Stepwise substitution of a nanobody against a GCN5-related N-acetyltransferase

The starting design was a 119-residue nanobody that sat against a largely helical face of a GCN5-related N-acetyltransferase from Rhodothermales, mainly through its CDR2 and CDR3 loops. All structures and binding effects described here were computed, and only experiments could confirm them. Residues are numbered sequentially along each chain.

Target sequence: MTNERFHRRRRLVETMEHLAEVELPAQAKSDARYPVTEDHCFKRIAFDAAVGRKWDASVQRPFYRYATDEQLATAIDVLRSMREQPDRANALNRKSLSYRRSS

Starting nanobody: EVQLVESGGGVVQPGRSLRLSCAASGFSISGSTMSWVRQAPGKGLEWIGDIFAGGVPVYNPSLKSLVTISRDDSTNTLYLQMNSLRAEDTAIYYCAKITFGDDGSTALWGKGTLVTVSS

In CDR2, Phe52 lay against the target's Asp77, Val78, Ser81 and Leu92, while Ala53 met Thr74, Val56 met Ala49, and Val58 rested on Ala91 and Leu92. Target Arg88 formed a salt bridge with the binder's Asp50 and leaned on framework Trp47. In CDR3, Phe100 covered target Asp77, Arg80 and Ser81, Asp102 paired with Arg80, and Gly101 and Ser105 hydrogen-bonded to Arg83 and Glu84, respectively. Framework Lys64 lay near the like charge of target Arg94.

The first step, F100K, sent computed binding sharply down. Phe100 had supplied both ring packing and a backbone hydrogen bond to target Arg80, and the lysine variant could not be placed reliably. A flexible, charged chain was probably a poor substitute for a flat ring, even with the target's acidic Asp77 nearby.

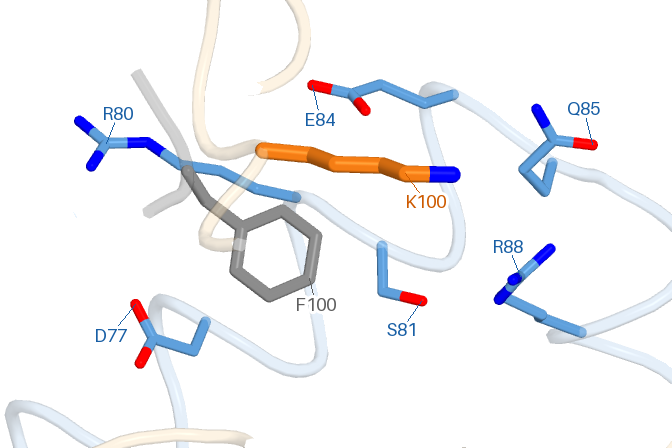
F100K laid onto the earlier design's pose near target Asp77, Arg80 and Ser81, with the old side chain gray, the new one orange and target residues blue. These views use one predicted model apiece and draw its polar contacts as dashes; the text goes by what most predictions agree on, which may be fewer bonds.

With V58Y, the nanobody was predicted to bind far more weakly. Valine had fitted against target Ala91 and Leu92, whereas tyrosine yielded no dependable model of the complex, suggesting that this site lacked room for a large ring.

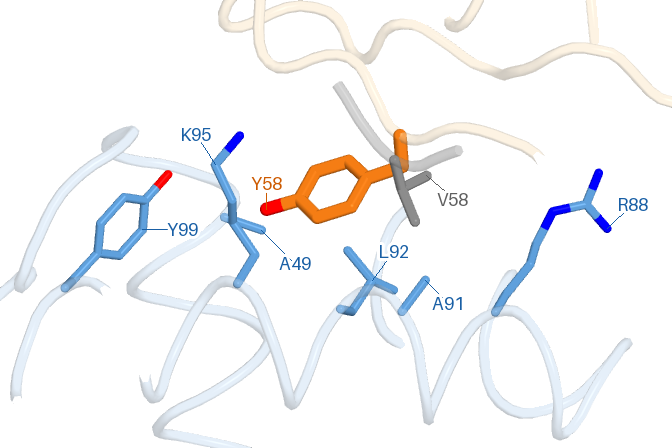
V58Y beside target Arg88, Ala91, Leu92 and Lys95.

A53F also lowered computed binding greatly. The alanine methyl group had rested on target Thr74, and with phenylalanine the binder's position became uncertain. Excess bulk was a plausible cause.

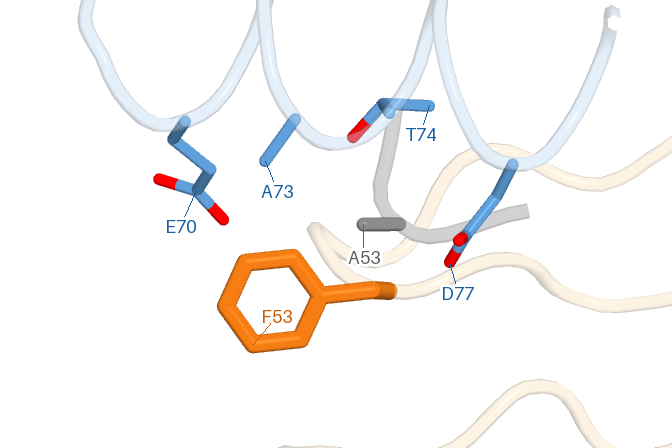
A53F with target Glu70, Ala73, Thr74 and Asp77.

The next step combined V58Y+F100Y+D102Y+S105H, and computed binding fell steeply. The substitutions replaced two packing residues, the acid paired with target Arg80 and the serine bonded to Glu84, and no trustworthy arrangement emerged. Since V58Y had been very damaging alone, the result said little about the other three.

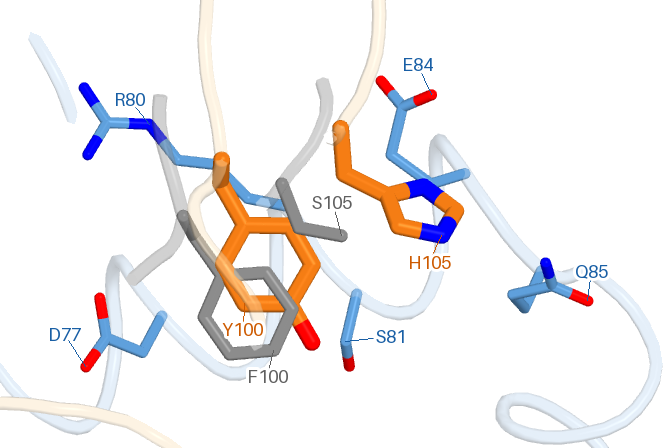
F100Y and S105H near target Asp77, Arg80, Ser81 and Glu84.

F100A was predicted to bind much more weakly than the start. Trimming the ring to a methyl group left the binding mode unresolved. Together with the lysine result, this implied that the broad surface laid over target Asp77, Arg80 and Ser81 mattered.

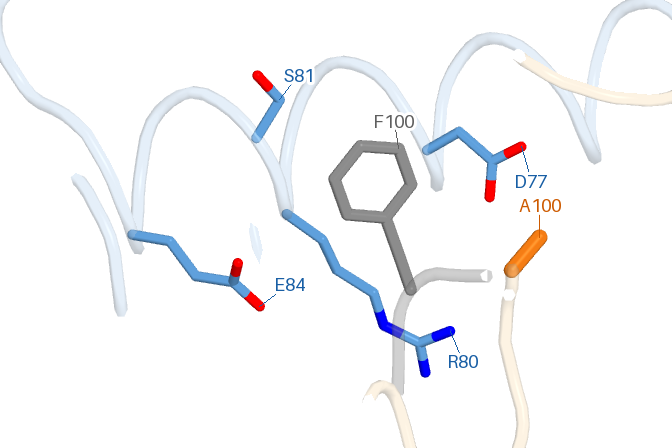
F100A laid onto the earlier design's pose, with target Asp77, Arg80, Ser81 and Glu84.

With V58I, computed binding went up, and the variant became the working design. Isoleucine kept the contacts with target Ala91 and Leu92 and also reached Arg88. Nearby, the binder's Val56 and the backbone of Pro57 engaged target Lys95, although Phe52 lost touch with Asp77. One extra carbon apparently filled the site better without the bulk of tyrosine.

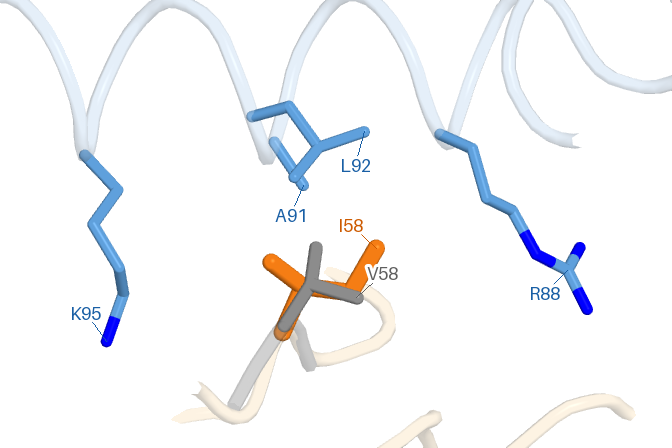
V58I among target Arg88, Ala91, Leu92 and Lys95.

Adding F100Y gave a design predicted to bind more tightly, and it was carried forward with Ile58. Tyrosine preserved the packing on target Asp77, Arg80 and Ser81 and extended it to Glu84, while binder Lys64 no longer sat close to Arg94. A ring with a polar tip may have suited this charged surface, though no new hydrogen bond appeared.

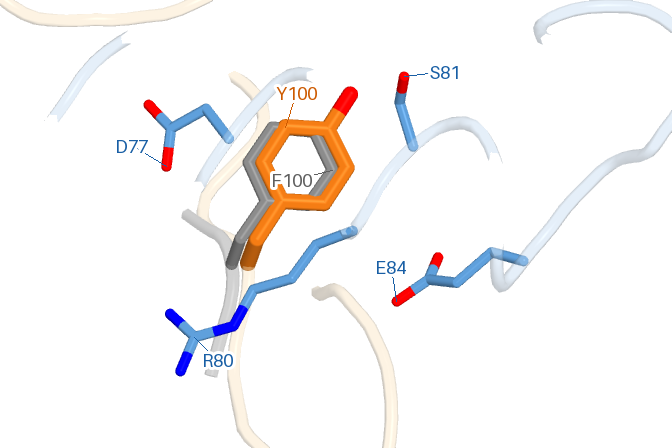
F100Y against target Asp77, Arg80, Ser81 and Glu84.

Computed binding went down when V56F was made in this working design. Valine had touched target Ala49 and Lys95, and phenylalanine added Gly52, Leu92 and Tyr99. The wider contact did not explain the loss, although the ring may have been awkward to accommodate.

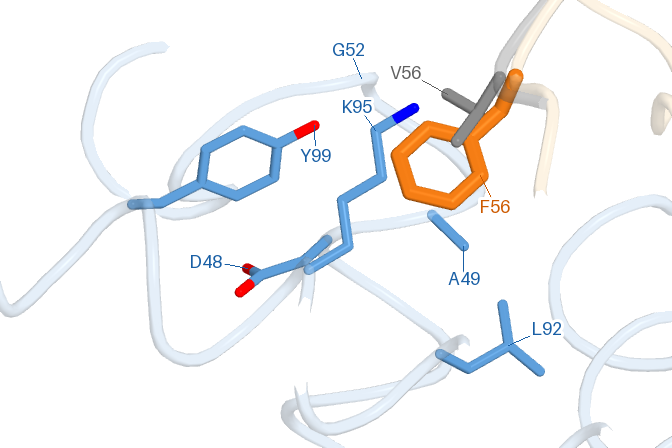
V56F near target Ala49, Gly52, Leu92, Lys95 and Tyr99.

In CDR1, T33I caused a large drop in computed binding. Threonine had only grazed target Asp77, yet the isoleucine variant could not be positioned with confidence. A small, neutral hydroxyl-bearing residue may have mattered beside that acid, or for the shape of the binder's own loops.

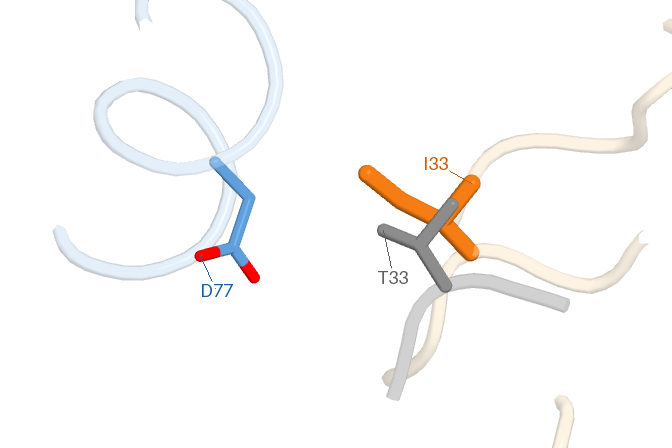
T33I beside target Asp77.

A53F, now tried alongside Ile58 and Tyr100, was predicted to bind far more weakly than the working design. Alanine had merely brushed target Thr74, while phenylalanine lay against Glu70, Ala73 and Thr74. These contacts did not account for the penalty, but the ring had now been disfavored in two backgrounds.

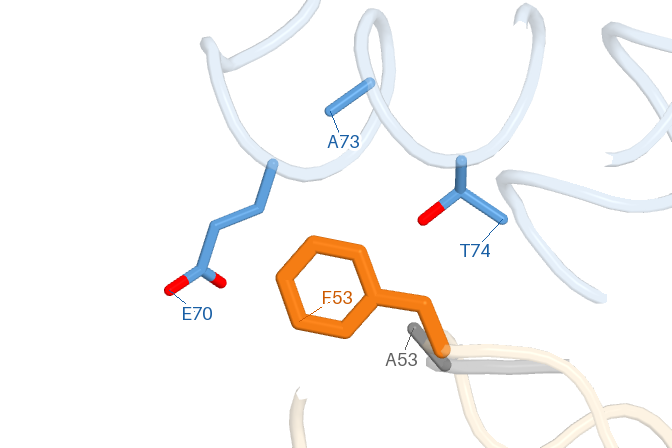
A53F with target Glu70, Ala73 and Thr74.

G31P left computed binding essentially unchanged and was not kept. Glycine and proline alike made only marginal contact with target Asp77, so this CDR1 position seemed to tolerate a stiffer backbone without profiting from it.

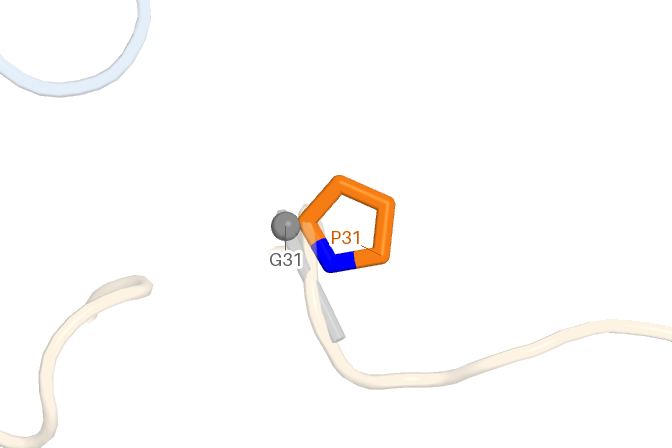
G31P, with no target residue close enough to be drawn.

After S105G, computed binding went far down. Serine had hydrogen-bonded to target Glu84 through both backbone and side chain, whereas glycine scarcely reached it, and a new bond from binder Thr33 to Asp77 did not compensate. Removing the side chain altogether probably cost contact and may have loosened CDR3.

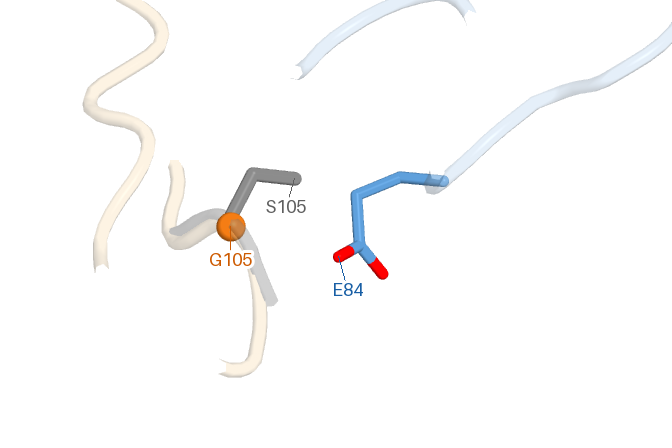
S105G beside target Glu84.

T33E weakened predicted binding severely. In place of threonine's faint contact with target Asp77, there was no reliable picture of the complex. Repulsion between the acids was possible, but the similar result with isoleucine suggested that larger side chains fitted poorly here.

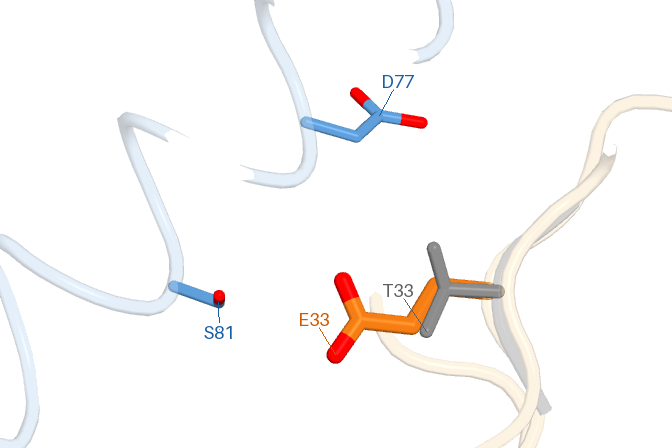
T33E laid onto the earlier design's pose, with target Asp77 and Ser81.

The combination V56T+P57T+G101T+S105A was predicted to bind more tightly, and all four substitutions entered the working design. Thr56 stayed against target Ala49 and hydrogen-bonded to its backbone, while giving up contact with Lys95. Thr57 kept the backbone bond to target Lys95 and added one from its side chain. In CDR3, Thr101 retained the backbone bond to target Arg83, Gly104 gained one, and Ala105 traded serine's hydrogen bonds for packing against Glu84. Small hydroxyl groups plausibly suited the polar partners around CDR2, but no single substitution could be credited.

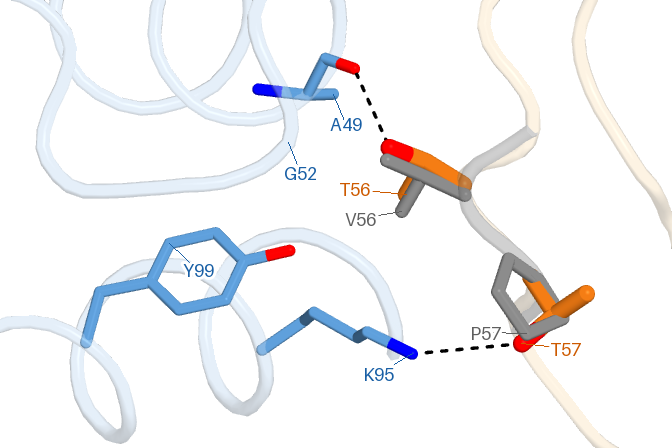
V56T and P57T near target Ala49, Gly52, Lys95 and Tyr99.

Y100T brought computed binding down by a wide margin. Tyrosine had spanned target Asp77, Arg80, Ser81 and Glu84, whereas threonine touched Ile76 and hydrogen-bonded to Asp77 as the binder shifted. Despite some new contacts, binder Thr57 lost its bonds to Lys95, and Lys64 again approached Arg94. The ring therefore appeared to help set the register of the whole interface.

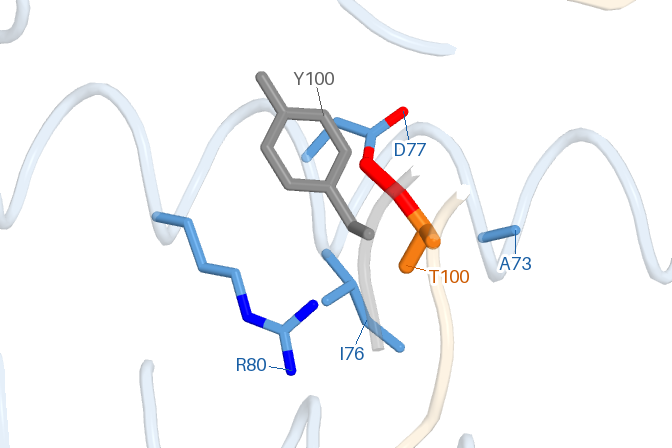
Y100T with the old binder laid onto the new pose, near target Ala73, Ile76, Asp77 and Arg80.

The F52M variant was predicted to bind more weakly. Phenylalanine had bridged target Val78, Ser81 and Leu92, but methionine held only Leu92. Binder Tyr100 gained a hydrogen bond to Gln85, while Thr57, Gly104 and Ala105 each lost an interaction. A flexible hydrophobic chain seemingly could not replace the rigid ring.

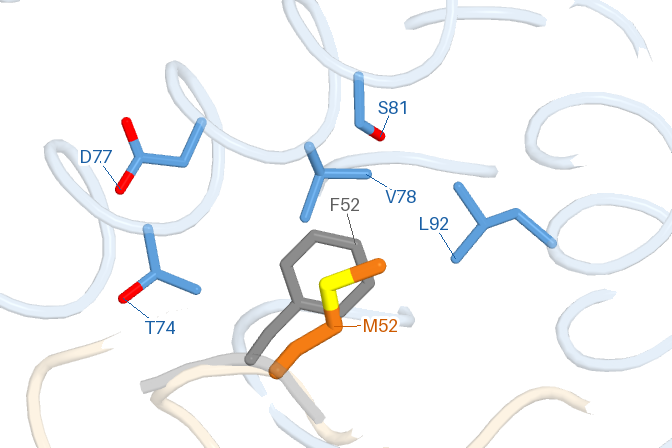
F52M among target Asp77, Val78, Ser81 and Leu92.

The best design overall was thus V56T+P57T+V58I+F100Y+G101T+S105A, which had a confidently modelled interface and was predicted to bind far more tightly than the start.

Final nanobody: EVQLVESGGGVVQPGRSLRLSCAASGFSISGSTMSWVRQAPGKGLEWIGDIFAGGTTIYNPSLKSLVTISRDDSTNTLYLQMNSLRAEDTAIYYCAKITYTDDGATALWGKGTLVTVSS

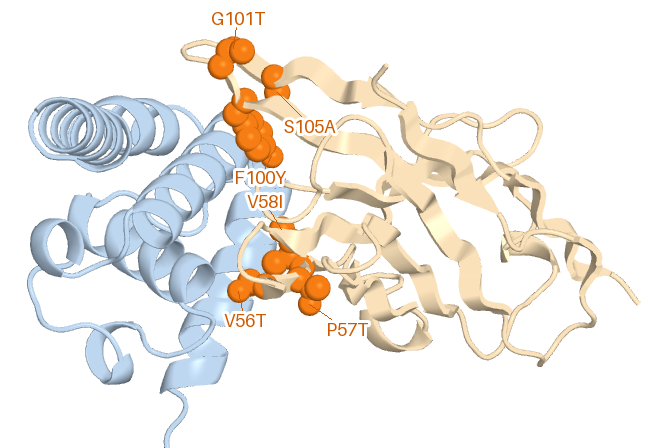
The final complex, with the target pale blue, the binder pale orange and side chains that differ from the start as orange spheres.

Against this target, the predictions favored aromatic rings at binder positions 52 and 100: phenylalanine over Val78, Ser81 and Leu92, and preferably tyrosine along the helix from Asp77 to Glu84. Position 58 did best with a branched aliphatic chain, isoleucine, against Arg88, Ala91 and Leu92. Threonines at 56, 57 and 101 with alanine at 105 were favored as a set. Binder Trp47 and the salt bridges from Asp50 and Asp102 to target Arg88 and Arg80 persisted, although none was tested in isolation. The predictions argued against removing either ring, placing aromatic bulk at 53, 56 or 58, enlarging Thr33, or reducing position 105 to glycine.